Substitutions in a nanobody against leucyl/phenylalanyl-tRNA--protein transferase

A protein surface that mixes charged and nonpolar groups poses a double problem: a binder must bury the nonpolar ones without stranding the charges away from water. Here the surface belonged to bacterial leucyl/phenylalanyl-tRNA--protein transferase, and the binder was a 122-residue nanobody. All structures and effects on binding were computational judgments, not measurements.

Target sequence: MVTERSAGARQCRLVPPEFLGNLLDQNPFPDPRQANSDGLLAYGGGLEPERLLAAYAQGVFPWYESSPILWYSPDPRAVLFPEELRINRSLAKSLRRHRYALTMDSDFRGVIEACAQTPRPGQSGTWINEAMIEAYCALHALGFAHSVEARLEGELVGGIYGLSLGAAFFGESMFSRRSDASKVALVALVERMRSWGFHVLDCQAHTPNTEAMGAVLWPREAFLELLAVALEAPTRCGTWELAEPPQNRRPGESHGGGADGE

Starting nanobody: QVQLQESGGGLVQAGGSLRLSCAAAGRTSGIIGTGWFRQAPGKEREFVGTMFLRSGSTYYADSVKGRFIISRDNAKNTVYLQMNSLKPEDTAVYYCAALGSGGGLFYRAGYWGQGTQVTVSS

Folding the sequences together gives this model.
Amino acid sequence: MVTERSAGARQCRLVPPEFLGNLLDQNPFPDPRQANSDGLLAYGGGLEPERLLAAYAQGVFPWYESSPILWYSPDPRAVLFPEELRINRSLAKSLRRHRYALTMDSDFRGVIEACAQTPRPGQSGTWINEAMIEAYCALHALGFAHSVEARLEGELVGGIYGLSLGAAFFGESMFSRRSDASKVALVALVERMRSWGFHVLDCQAHTPNTEAMGAVLWPREAFLELLAVALEAPTRCGTWELAEPPQNRRPGESHGGGADGE
Amino acid sequence: QVQLQESGGGLVQAGGSLRLSCAAAGRTSGIIGTGWFRQAPGKEREFVGTMFLRSGSTYYADSVKGRFIISRDNAKNTVYLQMNSLKPEDTAVYYCAALGSGGGLFYRAGYWGQGTQVTVSS
Repeated sequence: MVTERSAGARQCRLVPPEFLGNLLDQNPFPDPRQANSDGLLAYGGGLEPERLLAAYAQGVFPWYESSPILWYSPDPRAVLFPEELRINRSLAKSLRRHRYALTMDSDFRGVIEACAQTPRPGQSGTWINEAMIEAYCALHALGFAHSVEARLEGELVGGIYGLSLGAAFFGESMFSRRSDASKVALVALVERMRSWGFHVLDCQAHTPNTEAMGAVLWPREAFLELLAVALEAPTRCGTWELAEPPQNRRPGESHGGGADGE
Repeated sequence: QVQLQESGGGLVQAGGSLRLSCAAAGRTSGIIGTGWFRQAPGKEREFVGTMFLRSGSTYYADSVKGRFIISRDNAKNTVYLQMNSLKPEDTAVYYCAALGSGGGLFYRAGYWGQGTQVTVSS
């Protein structure tokens, strides 16, 4: 039940990075440099929370329509540095209008299901199948997966979801049913990441949308070292919230946005 | 805040070499790496290479791998980009940037200098 999963992630805490050591030892993946030219590294196994967390910690993620599970580590890797988020004039105007009500972690299942229902050019099915939805909802209940919801008049019209480990966030997918709704959600996510000192948002593969928002291509090996450094930080596990309601501040500019202001 | 100053650009013949410098001043604690980027006229800024300061590991874009070498001088808080076997397509403004770590606003990833022009004539 969604309530039981939400209750399991009720309290936010900082989990020391040592928890990853055991996960990595028990869930090894081949060296990501062995991935083929399409980024395919391995196949098979399951989507247990421990296996998923270990995969992301090694720069590996699942992407498949039907069994067996396919595991990828692409080269180059698309990354967004929080300080390099690009907000063009149109998006800045949308942000100042405060058109959407924004929350974090209030409807993770709604966000991932909406992402799964979004048509993709050139694809007959969706890589966000039912097994993936259940697996990421389980990670959300455990406090490692997070969402930002954008609502208009109470209706979910945009959002983004992903995973958090250490100072890295792995952006999985986003959807938009109204102008700029997903981009507004991404800005809110990135501003929260900045306030918490996150190093990187992993976009996995290059897309025009992520490029427009400031994502850059890095060699996989450089990304993997960036990730290793980020994973030395504690993981913010639990239910996330936005810091405070947006006000008349310039979009993309954030100073001392730490939660408690101590 | 860290402040970065690039220097060492100039005009060079194809096949020649240049060494760029990226000097850091101000607060440098918590910087995890120094990256080099370039921007040719009418193009987006692109990754050239990076050095992770703790490990000393370096990584390069495929277009420059084997020709460019990143090194450092910790006493001077300076990172270098040695550019060898230069080609006309290496012509660009070159920028260095600090990659920050840690929480809060102590560091700004991607803080850019003003850049240094490198022109490679055929």

Numbering is sequential along each chain, not by an antibody scheme, and all substitutions were in the binder. The starting design could not be placed reliably on the target.

R to K at position 54, S to N at 57 and A to R at 109 drew a computed call of far better, and were kept. A defined pose emerged, with N57 in CDR2 hydrogen-bonding to target E225. K54 only grazed target E232, and R109 had no steady partner. An amide suits a carboxylate, but its contribution was not isolated.

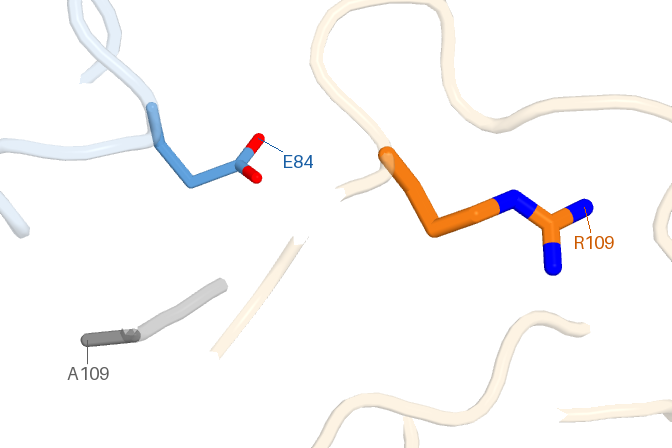
A to R at position 109 near target E84, with the old binder overlaid on the new pose (old side chain gray, new orange, target blue). Throughout, dashed lines are the polar contacts of just the one model drawn; a bond that most other predictions lack is treated as absent in the text.

With Y to K at position 59 and S to G at 101, the binder's predicted hold loosened greatly, and no reliable pose remained. Y59 had lain against target E221, A222 and E225, hydrogen-bonding to the last, while S101 met target H199. Lysine's complementary charge may have been a poor substitute for the ring.

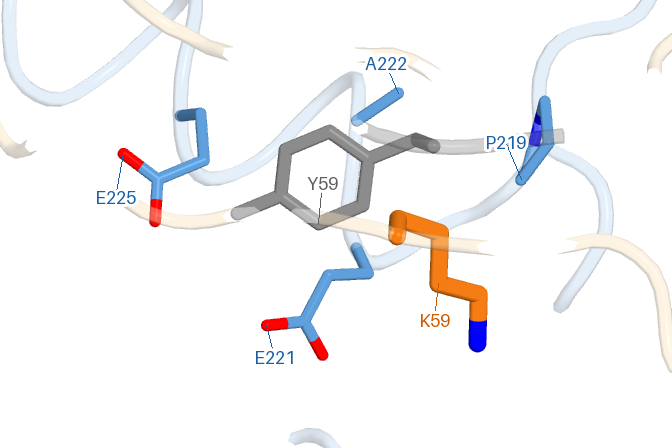
Y to K at position 59, beside target E221, A222 and E225.

The variant with G to F at position 33 and G to L at 110 showed greatly improved predicted binding and became the running best. Neither glycine had made steady contact. In a shifted pose, F33 in CDR1 nestled against target F81, W218 and L226, and L110 in CDR3 against target F81 and E84. Together they plausibly buried more nonpolar surface.

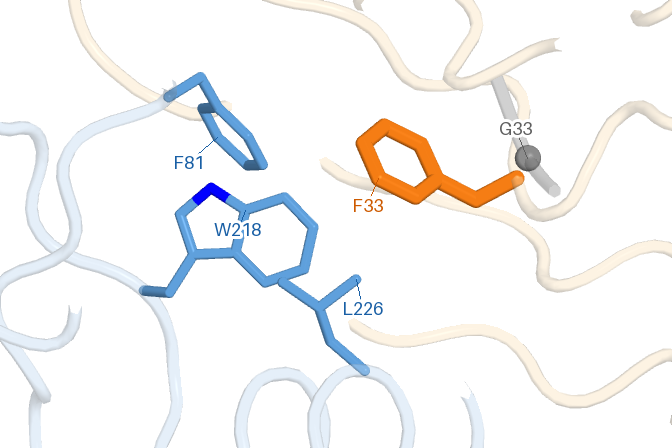
G to F at position 33, with target F81, W218 and L226.

For T to F at position 50, N to H at 57 and Y to N at 107, binding was expected to be far weaker than the running best's. The pose became uncertain. Previously T50 had touched target W218, N57 had bonded to target E225, and Y107 had covered target W196 and G197. Crowding at position 50 was one possible cause.

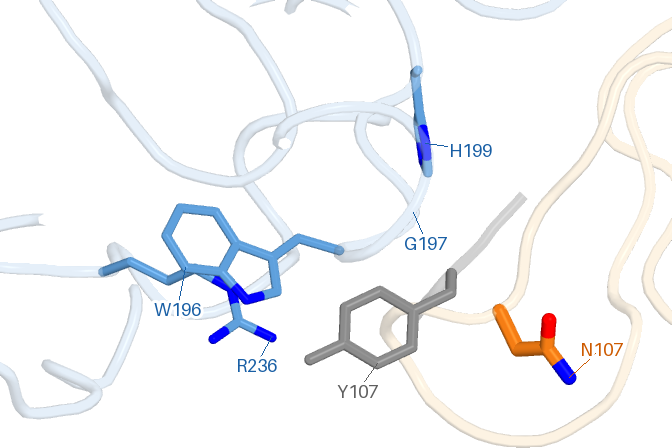
Y to N at position 107, near target W196 and G197.

The modelled effect of F to Y at position 33, L to W at 99 and F to L at 106 was a large reduction in binding. Y33 kept target F81 and W218 but lost L226, perhaps because a hydroxyl suited that nonpolar patch poorly. W99 still met target H199, whereas L106 gave up a backbone hydrogen bond to it and all steady packing.

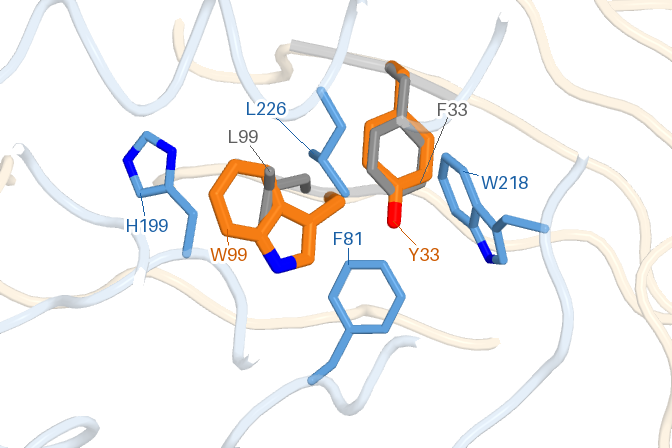
F to Y at position 33 and L to W at 99, with target F81, H199, W218 and L226.

The variant with F to L at position 33 and R to F at 109 lost predicted affinity. The smaller L33 merely brushed target W218 and L226, suggesting an underfilled patch, and F109 lost arginine's contact with target E83. The pose shifted, separating binder T50 and F52 from target W218.

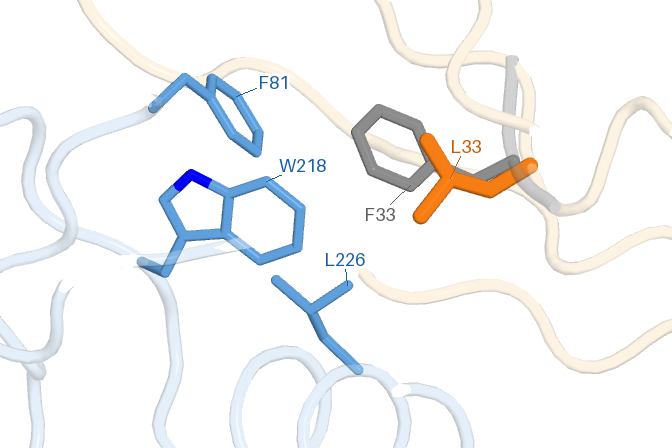
F to L at position 33, with target F81, W218 and L226.

For Y to F at position 107, R to F at 108 and L to Y at 110, the computed call was far worse. F107 kept its neighbours, and Y110 gained a hydrogen bond to target H199. However, backbone bonds from binder positions 106 and 108 to target H199 and G197 disappeared, which may have outweighed that gain.

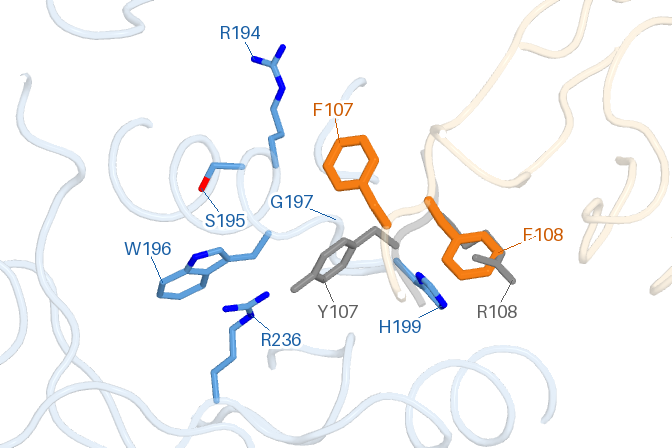
Y to F at position 107 and R to F at 108, near target W196, G197 and H199.

With F to K at position 52, Y to H at 59 and L to Q at 99, the modelled hold slackened sharply, leaving no dependable pose. F52 had rested on target W218, A222, E225 and L226, Y59 on the same helix, and L99 on target H199. More polar replacements probably served this packing poorly.

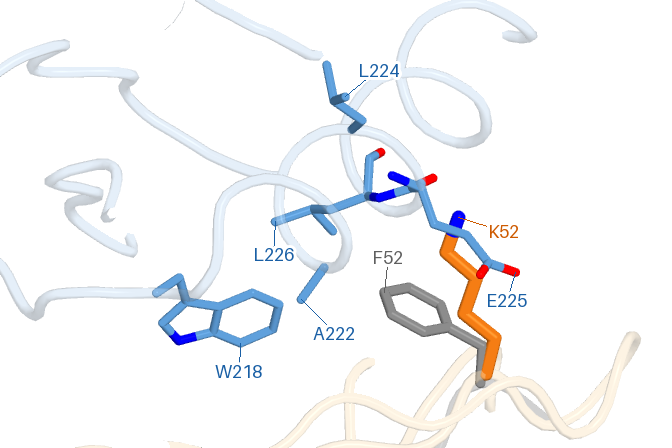
F to K at position 52, overlaid on the earlier pose near target W218, E225 and L226.

The variant with G to D at position 103, F to G at 106 and R to A at 108 showed improved computed binding and was carried forward. Position 103 still lacked a steady partner. G106 and A108 shed side-chain packing on target E232 through P234 and on H199, respectively, yet kept their backbone hydrogen bonds. The main chain apparently mattered more here.

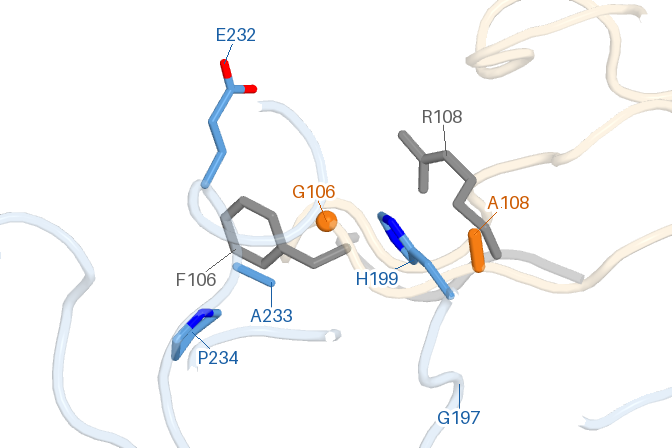
F to G at position 106 and R to A at 108, with target G197, H199 and E232 through P234.

For F to D at position 52, S to Y at 55 and L to W at 105, expected binding was far weaker than the running best's. The binder could no longer be placed with confidence. L105 had made only glancing contact, but F52 had touched target W218, E225 and L226, and S55 had hydrogen-bonded to that glutamate, which aspartate would plausibly repel.

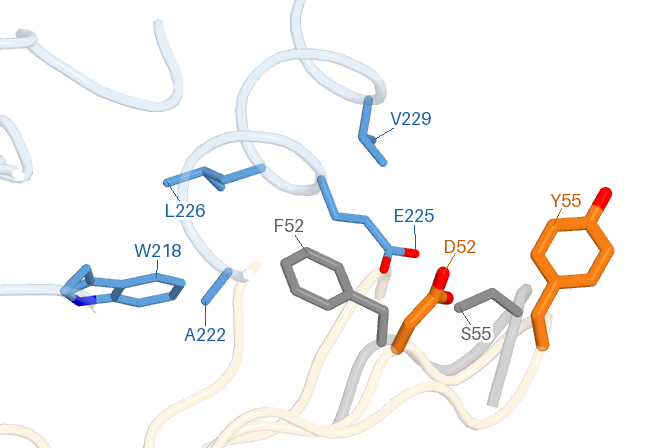
F to D at position 52 and S to Y at 55, overlaid on the earlier pose near target W218 and E225.

The predicted effect of Y to F at position 107 and L to F at 110 was reduced binding. Y107 had contacted target A167, G197, A233 and P234, hydrogen-bonding to the proline's backbone; F107 met only target S195. F110 preserved leucine's contacts, pointing tentatively to position 107.

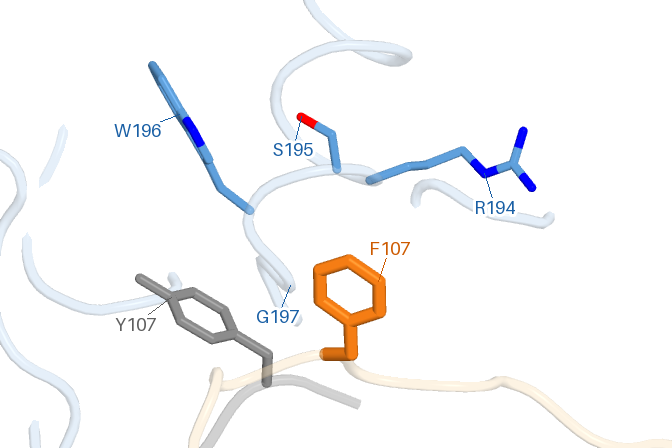
Y to F at position 107 near target S195 and G197, with the old binder overlaid on the new pose.

The variant with T to H at position 50, Y to R at 59 and R to N at 109 lost much of its predicted affinity, along with a reliable pose. Removing a positive charge near target R194 apparently could not offset disturbing T50 at target W218 and Y59 on the acidic helix.

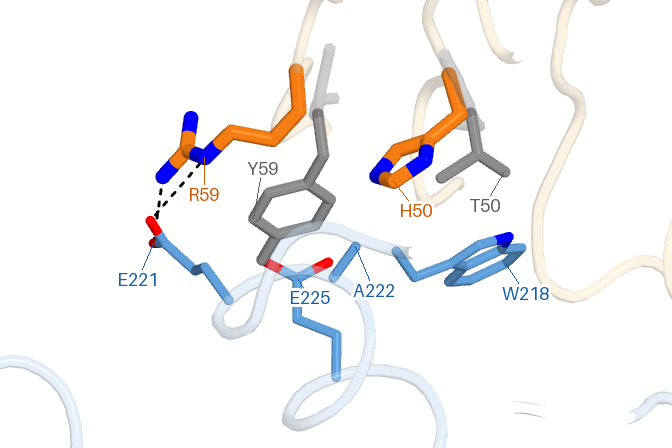
Y to R at position 59 and T to H at 50, with target W218, E221 and E225.

T to M at position 50 with A to I at 108 drew a computed call of worse. M50 still touched target W218, but I108 traded the backbone bond to target G197 for packing on H199. The pose shifted and binder F33 lost target L226, possibly because of the added bulk.

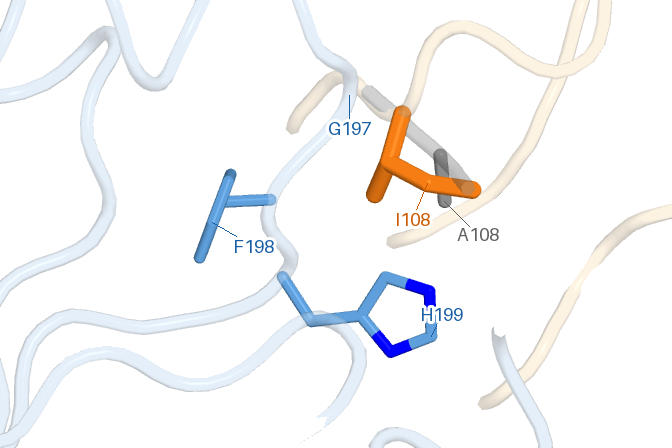
A to I at position 108, beside target G197, F198 and H199.

With I to L at position 32 and Y to E at 107, the predicted hold was essentially unchanged, and neither was kept. L32, like isoleucine, touched target V229. E107 lost tyrosine's hydrogen bond but formed a salt bridge with target R236, perhaps in compensation.

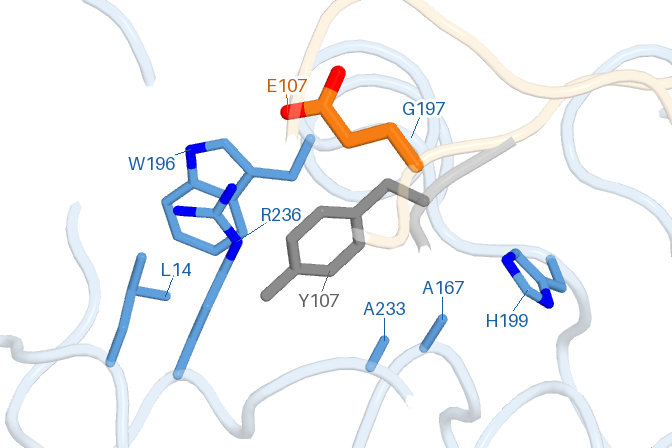
Y to E at position 107, near target W196, G197 and R236.

The best design overall was the ninth variant, which had accumulated F33, K54, N57, D103, G106, A108, R109 and L110 and was predicted to bind far better than the start.

Final sequence: QVQLQESGGGLVQAGGSLRLSCAAAGRTSGIIFTGWFRQAPGKEREFVGTMFLKSGNTYYADSVKGRFIISRDNAKNTVYLQMNSLKPEDTAVYYCAALGSGDGLGYARLYWGQGTQVTVSS

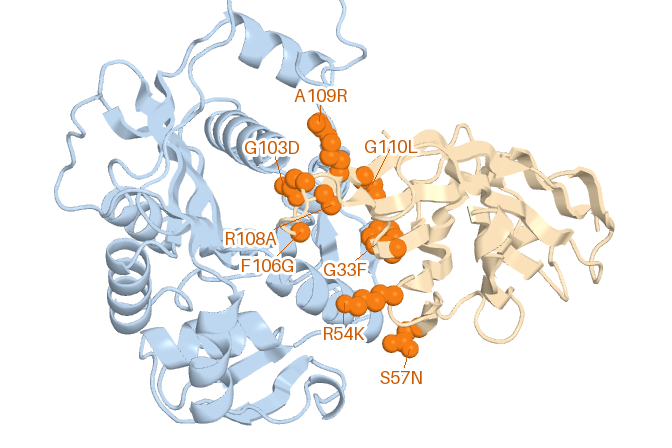
The final complex, with the target pale blue, the binder pale orange and substituted side chains as orange spheres.

Because substitutions always came in groups, preferences at single positions remained inferences. The predictions favored phenylalanine at binder positions 33 and 52 and leucine at 110 over target F81, W218 and L226, with framework F37 and F47 alongside and a small threonine at 50. They favored neutral hydrogen-bond donors at 55, 57 and 59 around target E225, while binder E44 and R45 formed salt bridges with target R86 and E84. In CDR3, small residues at 106 and 108 sufficed for backbone bonds to target H199 and G197, and position 107 accepted tyrosine or glutamate. The predictions disfavored variants with charge at 52, loss of tyrosine at 59, extra bulk at 50, aromatic rings at 110 or large nonpolar side chains at 108.